The target is an OmpR/PhoB-type domain-containing protein from Actinomycetes, and the sequence used here may be just one domain of it. The site centres on a strand near its N-terminus and takes in neighbouring helices, loops and strands.

Target sequence: MSGSARPDELPAPSVVLCISDTPEERSRLAALFDGAGVLVMAADATGARAFLDHLRDTTPVDEDPPREVVRVGALRLDPHHHEATWHHRQLRLTPHELKVLCCLAAQPGRLRTYRQLHDHAWDQAYFTGPAAVQSVIKRLRAKLRQWDLPLRIDTARGLGFRLTRGNDLHLVPAR

The starting design is a 74-residue minibinder: PATVTVPVTVAGVPITLDLPEPEPDGDPGYFRFVILQFDGDNDVRADLGVNLARDEDGKVVVLTDAETRVYRRR

A model of the two together, with the target as the first chain:
């Protein structure tokens, strides 16, 4: 669990790869690293490639949909209490809309299939095709636009959907 | 175990990822990488997410998102 004041809008990393040949830079990175995933150090791109070729046995996969409060930036979703807020403003979502959005928002960028979304939001009801999920996604998209949230639901044609940031707040690089 | 080779570019440097294929009937895989590179005057951070899924024909589909930021040290 991250202790930062603003939750990471991207999923926690599975692997952090650092390319540095100096101990001082490695120490600085360690002080910045908040303990998510595996930190790997390489002296150059050749060493990084060798490690990545070795990576096939480390596959951190979180397949369980969230059951707790989900946060993406200022978006807060609580499916247990049927609450959704953006900067403390209540957002009106139907139960299916909230559950689908929670599933997508648990790991932004992660593809969720039609079956995964259906199983999560319809409580294991028999899957009869994509139409119910598509209808909920259409309504969620309309609501995200209506509320002008910086979030977008992207279609992965034939596969499902993922939540991405629509108009990210960009950090201004230091000069 | 079978792998899929995923080519990506981080700060102009090509890197390949050998990631495990999703099971034929399994859920999509999702892999998140943060790559940090130090070059003296700058820190380069690349955040990328890689989805590996199978389409209706059983072929592996790769979907990536990547964002690269360069920070100048002070």
């Amino acid at each position: 669990m991250s202790g930062s004041a603003r939750p990471d809008e991207l999923p926690a990393p599975s692997v952090v790869l650092c390319i540095s040949d100096t101990p001082e830079e490695r120490s600085r990175l360690a002080a910045l690293f908040d303990g998510a995933g595996v930190l790997v150090m390489a002296a150059d791109a050749t060493g990084a490639r060798a490690f990545l070729d070795h990576l096939r046995d480390t596959t951190p996969v979180d397949e369980d949909p969230p059951r707790e409060v989900v946060r993406v930036g200022a978006l807060r979703l609580d499916p247990h209490h049927h609450e959704a807020t953006w900067h403390h403003r209540q957002l009106r979502l139907t139960p299916h809309e909230l559950k689908v959005l929670c599933c997508l928002a648990a790991q932004p960028g992660r593809l969720r299939t039609y079956r995964q979304l259906h199983d999560h939001a319809w409580d294991q009801a028999y899957f009869t095709g994509p139409a119910a999920v598509q209808s909920v996604i259409k309504r969620l998209r309309a609501k995200l636009r209506q509320w002008d949230l910086p979030l977008r639901i992207d279609t992965a044609r034939g596969l499902g959907f993922r939540l991405t940031r629509g108009n990210d707040l960009h950090l201004v690089p230091a000069r | 175990p079978a792998t899929v080779t995923v080519p990506v570019t981080v700060a102009g440097v090509p890197i390949t990822l050998d990631l495990p294929e999703p099971e034929p009937d399994g859920d999509p895989g999702y892999f998140r990488f943060v790559i940090l590179q130090f070059d003296g005057d700058n820190d380069v951070r690349a955040d990328l997410g890689v989805n590996l899924a199978r389409d209706e024909d059983g072929k592996v589909v790769v979907l990536t998102d990547a964002e690269t930021r360069v920070y100048r040290r002070r």

Nothing here is measured: all structures and outcomes are computed predictions. Each round makes one mutation in the binder and compares the variant with the best design so far.

## Round 1: Thr3Ile

Binder Thr3, in the first strand, has no lasting contact with the target. Will Thr3Ile let the binder engage the target more strongly?

No, it is predicted to engage far less strongly, and it cannot be placed reliably on the target. The contacts do not explain why. Thr3 stays.

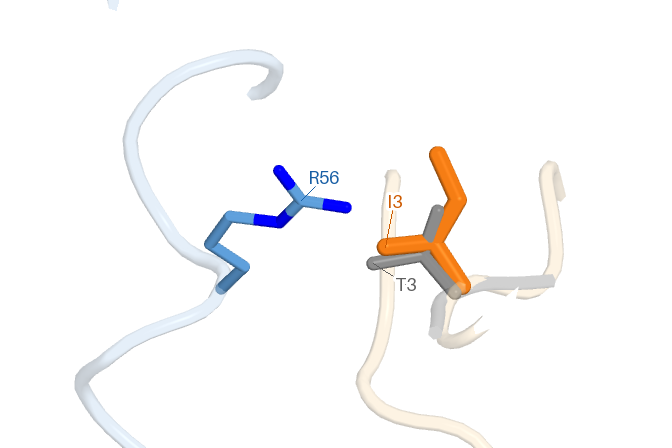
Thr3Ile overlaid on the earlier pose near target Arg56, with the old side chain gray, the new one orange and the target residue blue. Dashes in these pictures mark polar contacts in a single prediction; the discussion ignores those that don't recur across predictions.

## Round 2: Ala53Ser

Binder Ala53, in the fourth strand, only grazes target Leu111 and Leu159. Does the Ala53Ser variant bind less or more avidly than the best design so far?

Far less avidly, by prediction, and no dependable pose emerges. A hydroxyl may be poorly accommodated beside two leucines, whose side chains offer it no hydrogen bond. Alanine is kept.

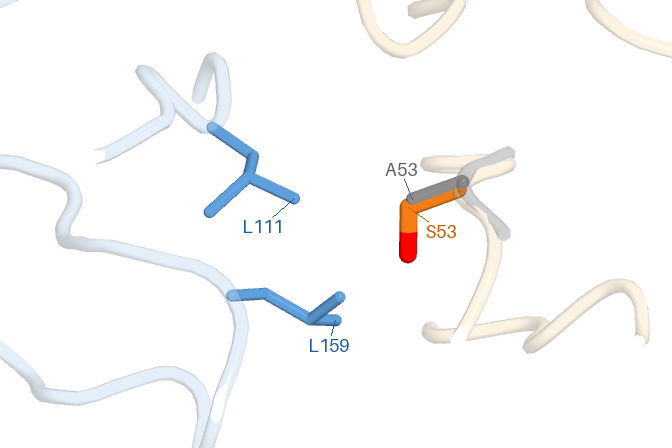
Ala53Ser overlaid on the earlier pose, with target Leu111 and Leu159.

## Round 3: Tyr30Asn

Binder Tyr30, in the third strand, rests against target Gly109 and Arg110 and hydrogen-bonds to the backbone of target Pro108. What does Tyr30Asn do to complex formation?

Complex formation is predicted to be strongly disfavoured, and the binder's placement becomes uncertain. Asparagine can form hydrogen bonds, but probably lacks the reach and broad packing surface of tyrosine.

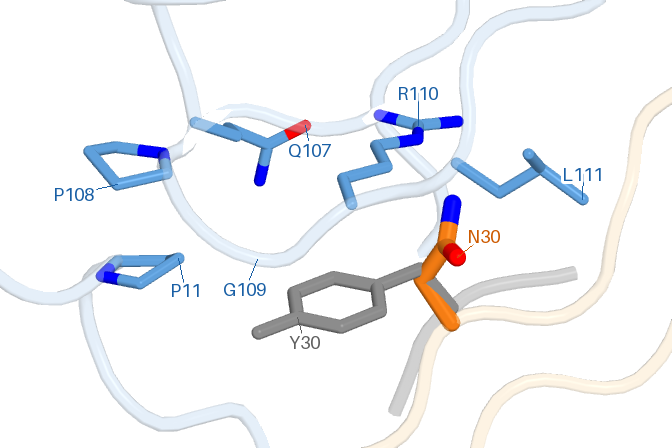
Tyr30Asn overlaid on the earlier pose, with target residues including Pro108, Gly109 and Arg110.

## Round 4: Pro28Asn

Binder Pro28 sits in a loop and leans on target Leu111 and Thr113. Will Pro28Asn strengthen the binder's hold?

No, the predicted hold is far weaker, with no trustworthy pose. Proline offers a compact nonpolar ring and restricts the backbone, and a flexible, polar asparagine may lose both benefits.

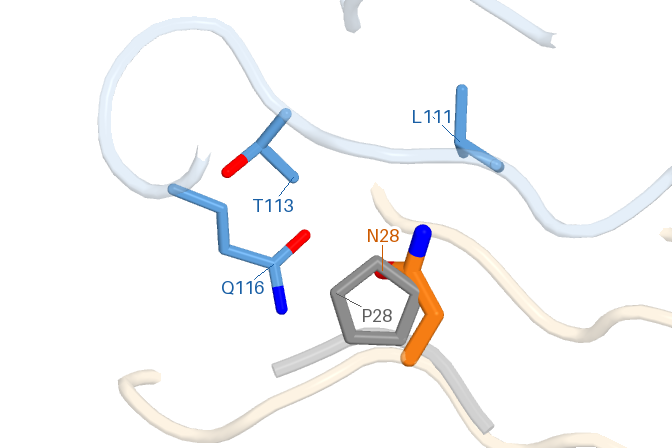
Pro28Asn overlaid on the earlier pose, with target Leu111, Thr113 and Gln116.

## Round 5: Pro28Leu

Pro28Leu puts a nonpolar side chain in place of the same proline, against target Leu111 and Thr113. Does this variant bind less or more avidly?

It is predicted to bind far less avidly, again without a reliable placement. Since polar and nonpolar replacements both fare badly, the ring's shape or stiffness probably matters more than hydrophobicity alone. Pro28 stays.

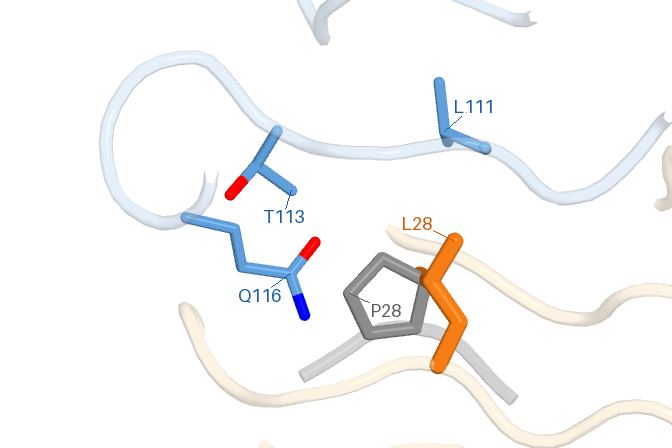
Pro28Leu overlaid on the earlier pose, with target Leu111, Thr113 and Gln116.

## Round 6: Leu17Ile

Binder Leu17, in the second strand, lies against Leu52 in a target helix. How does Leu17Ile affect complex formation?

The complex is predicted to be strongly disfavoured, and its arrangement is unresolved. Isoleucine is the same size as leucine but branches closer to the backbone, which may spoil the fit against the helix or within the binder.

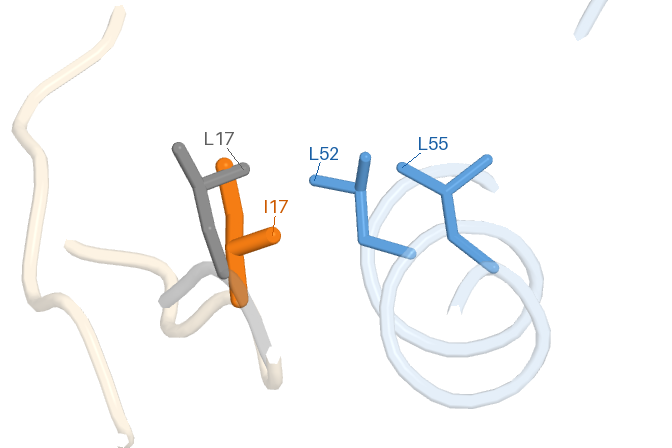
Leu17Ile overlaid on the earlier pose, with target Leu52 and Leu55.

## Round 7: Gly29Leu

Binder Gly29 begins the third strand and makes no persistent target contact. Will Gly29Leu let the binder engage more strongly?

Yes, far more strongly in the prediction. The leucine meets target Pro60, while binder Ile15 gains contacts with target Arg49 and Leu52, and binder Leu19 with target Thr58. Leucine suits the nonpolar proline ring, and replacing a flexible glycine may also steady the strand. Gly29Leu is carried forward.

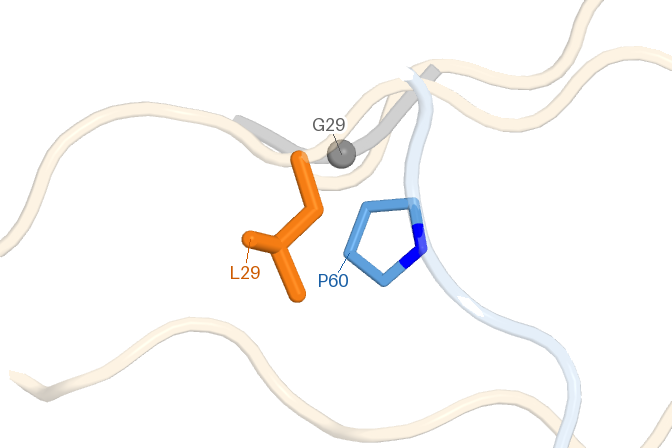
Gly29Leu, with target Pro60.

## Round 8: Arg54Ile

Binder Arg54, in the fourth strand, just brushes target Leu159. Does the Arg54Ile variant bind less or more avidly than the best design so far?

Far less avidly, the prediction says, and no clear pose is found. So slight a contact does not explain the loss, though the arginine may matter to the binder's own structure. It stays.

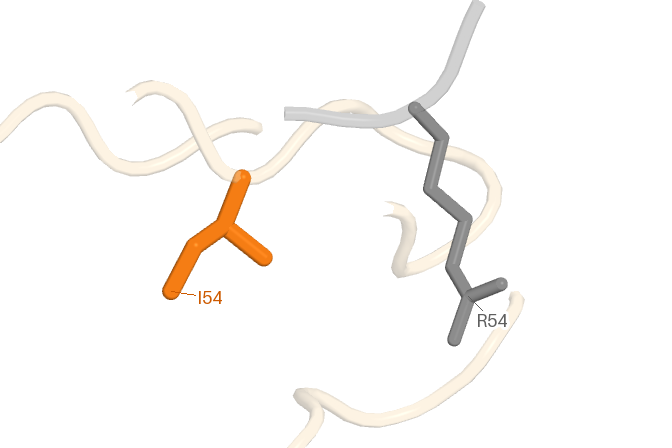
Arg54Ile overlaid on the earlier pose, with no target residue close enough to draw.

## Round 9: Leu36Tyr

Binder Leu36, in the third strand, touches target Val16 and Leu29 and forms backbone hydrogen bonds with target Leu17 and Ile19. What does Leu36Tyr do to complex formation?

Complex formation is predicted to be disfavoured. The pose shifts and the tyrosine finds no stable contact. Binder Ile15, Leu19 and Phe31 also part from target Arg49, Thr58 and Thr59, respectively. The larger ring probably does not fit where leucine does.

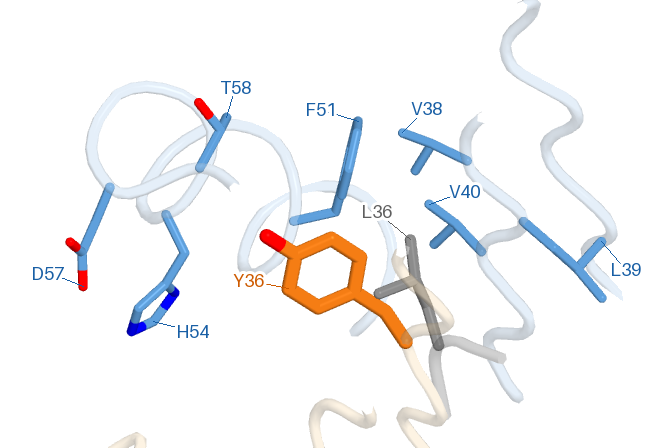
Leu36Tyr, with target residues including Val38, Leu39, Val40 and Phe51.

## Round 10: Arg72Trp

Binder Arg72, in the fifth strand, has no consistent target contact at this stage. Will Arg72Trp make the binder engage more strongly?

No, predicted engagement is far weaker. The binder adopts a different pose, in which the tryptophan only skims target Ala174. No lost arginine contact accounts for this, but a large exposed ring may favour another arrangement.

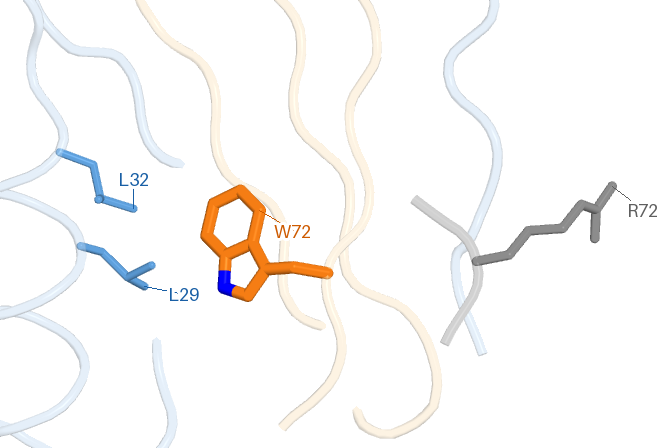
Arg72Trp, with the old binder overlaid on the new pose beside target Leu29 and Leu32.

## Round 11: Arg32Leu

Binder Arg32, in the third strand, lies along target Pro11, Pro13 and Val61 and pairs its backbone with target Ser14 and Val15. Does the Arg32Leu variant bind less or more avidly?

It is expected to bind far less avidly, and its position is uncertain. A branched, wholly nonpolar leucine may suit these target loops poorly compared with a long, flexible side chain that ends in a polar group.

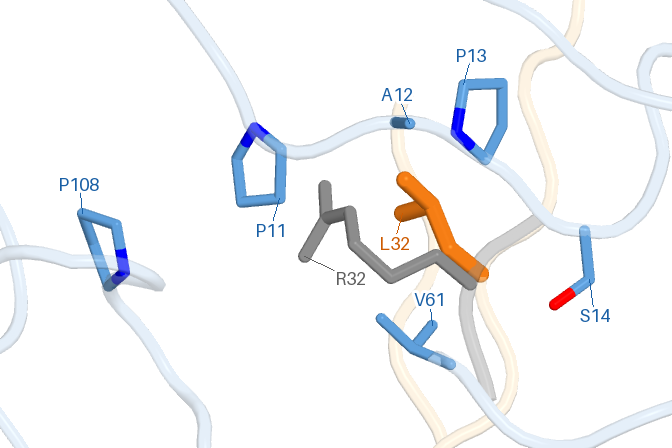
Arg32Leu overlaid on the earlier pose, with target residues including Pro11, Pro13, Ser14 and Val61.

## Round 12: Tyr30Gln

Binder Tyr30 still contacts target Pro108, Gly109 and Arg110, and now also meets target Val61 through packing and a backbone hydrogen bond. How does Tyr30Gln affect complex formation?

It is predicted to disfavour the complex strongly, leaving no credible pose. Glutamine reaches further than asparagine, yet neither substitutes for tyrosine, which suggests that the aromatic ring matters here.

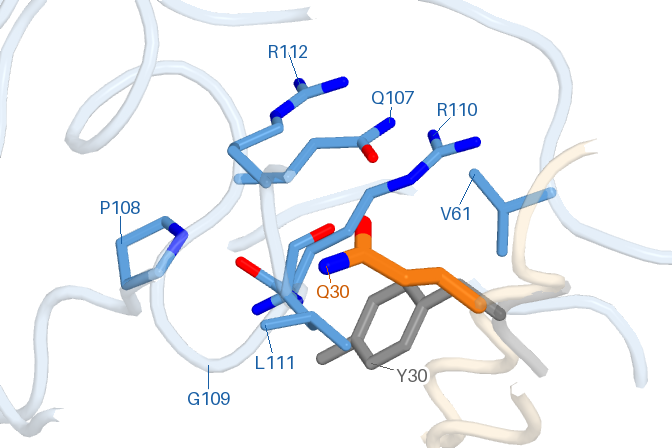
Tyr30Gln overlaid on the earlier pose, with target residues including Val61, Pro108, Gly109 and Arg110.

## Round 13: Phe38Pro

Binder Phe38, at the far end of the third strand, rests on target Glu25 and shares a backbone hydrogen bond with target Ile19. Will Phe38Pro let the binder engage more strongly?

Yes, it is predicted to engage more strongly. Proline keeps the Glu25 contact but, having no backbone NH, gives up the hydrogen bond. Binder Val34 now reaches target Phe33, and binder Ala53 settles against target Leu159. Binder Arg32 trades packing against target Pro11 and Val61 for a hydrogen bond to the Pro11 backbone. A smaller, rigid residue at the strand's end may let the binder seat better. Phe38Pro is carried forward alongside Gly29Leu.

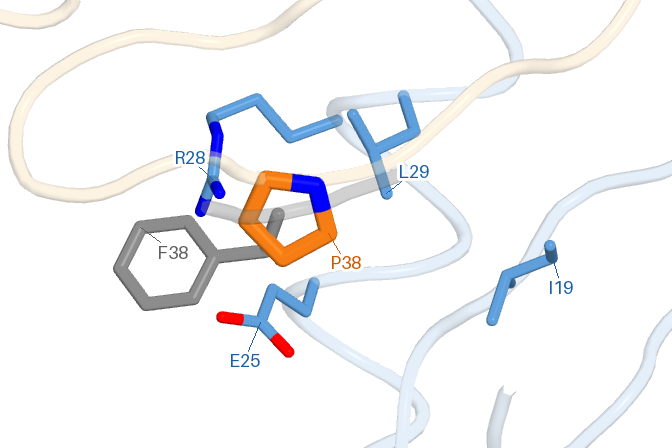
Phe38Pro, with target Ile19, Glu25, Arg28 and Leu29.

## Round 14: Thr64Glu

Binder Thr64, in the fifth strand, hydrogen-bonds through its backbone to target Arg162. Does the Thr64Glu variant bind less or more avidly than the best design so far?

Far less avidly, as computed. Despite their opposite charges, the glutamate hardly meets Arg162. The pose shifts, and although binder Tyr30 regains a hydrogen bond to target Pro108, binder Arg32 loses its bond to target Pro11, and binder Leu19 and Phe33 leave target Thr58. Threonine favours strands and may be holding the backbone in position.

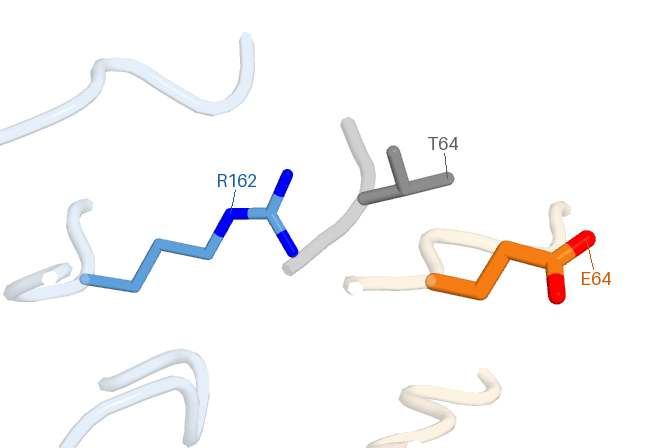
Thr64Glu, with target Arg162.

## Round 15: Phe31Arg

Binder Phe31, in the third strand, covers Thr58, Thr59 and Pro60 in a target loop. What does Phe31Arg do to complex formation?

Complex formation is predicted to be disfavoured. The binder takes a different pose, with the arginine against target Asp34 and Gly35. A flat, nonpolar ring probably suits the original loop better than a flexible, charged side chain.

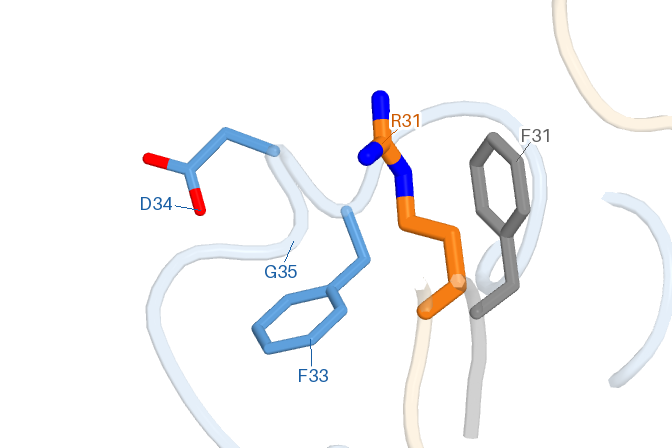
Phe31Arg, with the old binder overlaid on the new pose beside target Phe33, Asp34 and Gly35.

## Round 16: Val61Met

Binder Val61, in the fifth strand, touches target Leu159. Will Val61Met strengthen the binder's hold?

No, the predicted hold is about as strong as before. Methionine keeps that contact and extends to target Leu171 and Pro173, while binder Val62 picks up target Ala174. The cost of ordering a flexible side chain may offset the added packing. The mutation is not carried forward.

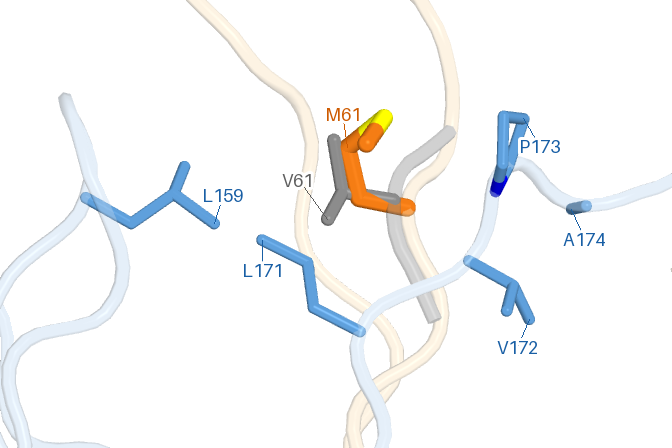
Val61Met, with target residues including Leu159, Leu171, Pro173 and Ala174.

## Round 17: Leu36Gly

Binder Leu36 now sits against target Leu29, its backbone still paired with target Leu17 and Ile19. Does the Leu36Gly variant bind less or more avidly?

Far less avidly, according to the prediction. The pose shifts, leaving glycine only a glancing contact with target Leu32. Binder Tyr30 gains a hydrogen bond to target Pro108, but binder Ile15 and Leu19 lose their packing against target Arg49, Leu52 and Thr58. Glycine probably removes a nonpolar anchor and loosens the strand. Together with Leu36Tyr, this points to a need for a medium-sized side chain.

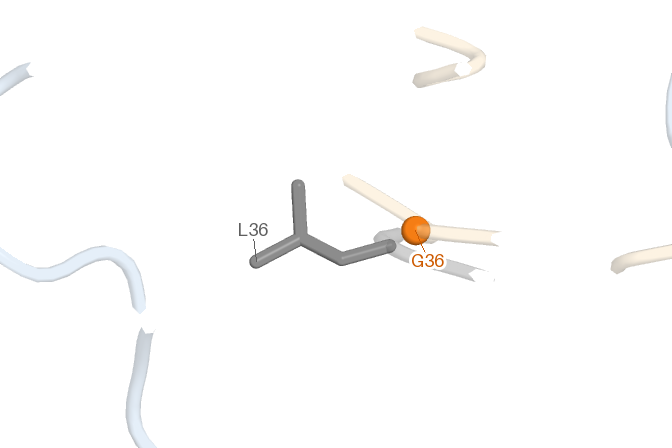
Leu36Gly, with the old binder overlaid on the new pose and no target residue close enough to draw.

## Round 18: Arg32Ser

Binder Arg32 now touches target Leu10 and Pro13, hydrogen-bonds to the backbone of target Pro11, and pairs with target Ser14 and Val15. How does Arg32Ser affect complex formation?

Complex formation is predicted to be disfavoured. Serine preserves the backbone bonds and the Pro13 contact but loses Leu10 and Pro11, and binder Ile35 comes away from target Leu17. A small polar residue seems less disruptive here than leucine, though neither has arginine's reach. Arg32 stays.

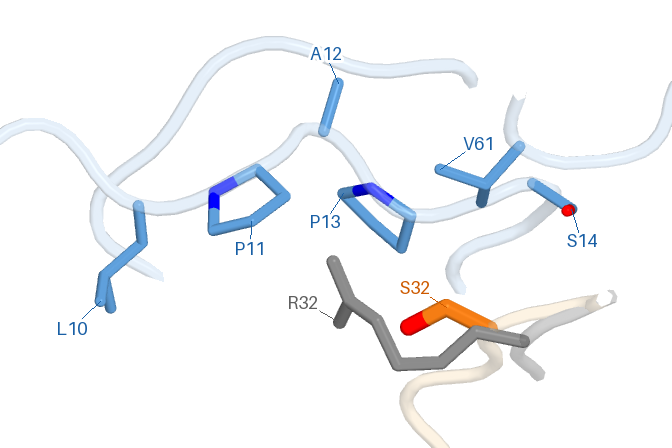
Arg32Ser, with target residues including Leu10, Pro11, Pro13 and Ser14.

## What does this target want from a binder?

The best design overall carries Gly29Leu and Phe38Pro and is predicted to bind far better than the start: PATVTVPVTVAGVPITLDLPEPEPDGDPLYFRFVILQPDGDNDVRADLGVNLARDEDGKVVVLTDAETRVYRRR

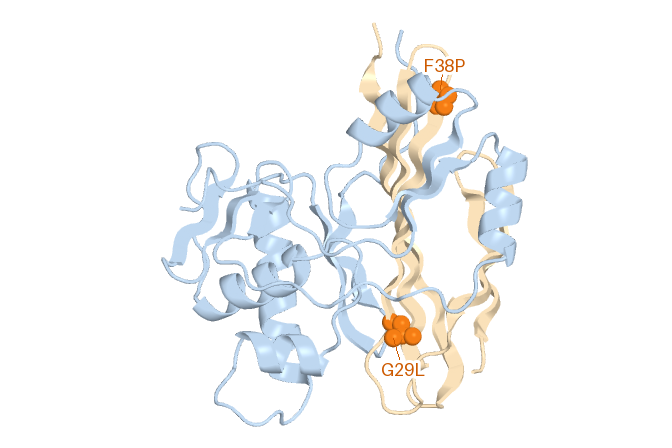
The final complex, with the target pale blue, the binder pale orange and the side chains changed by Gly29Leu and Phe38Pro as orange spheres.

The predictions favour a binder whose third strand pairs with target Ser14 to Ile19 through the backbones of binder Arg32, Val34 and Leu36. Along that strand they prefer a long side chain with a polar tip at 32, a medium-sized nonpolar one at 36, and proline over phenylalanine at 38.

They also favour close packing against the target's loops: binder Pro28 on target Leu111 and Thr113, binder Leu29 on target Pro60, and aromatic rings at binder positions 30 and 31, facing the target loops around Gly109 and Thr59. On the flanks, binder Leu17 against target Leu52, a small nonpolar residue at binder position 53 and threonine at 64 appear worth keeping.

The predictions argue against trading those rings for polar side chains, greatly enlarging or shrinking position 36, or adding a charge merely because its opposite is nearby. Extra contacts alone need not improve predicted binding, and binder residues with little target contact, such as Thr3 and Arg54, are not necessarily free to change.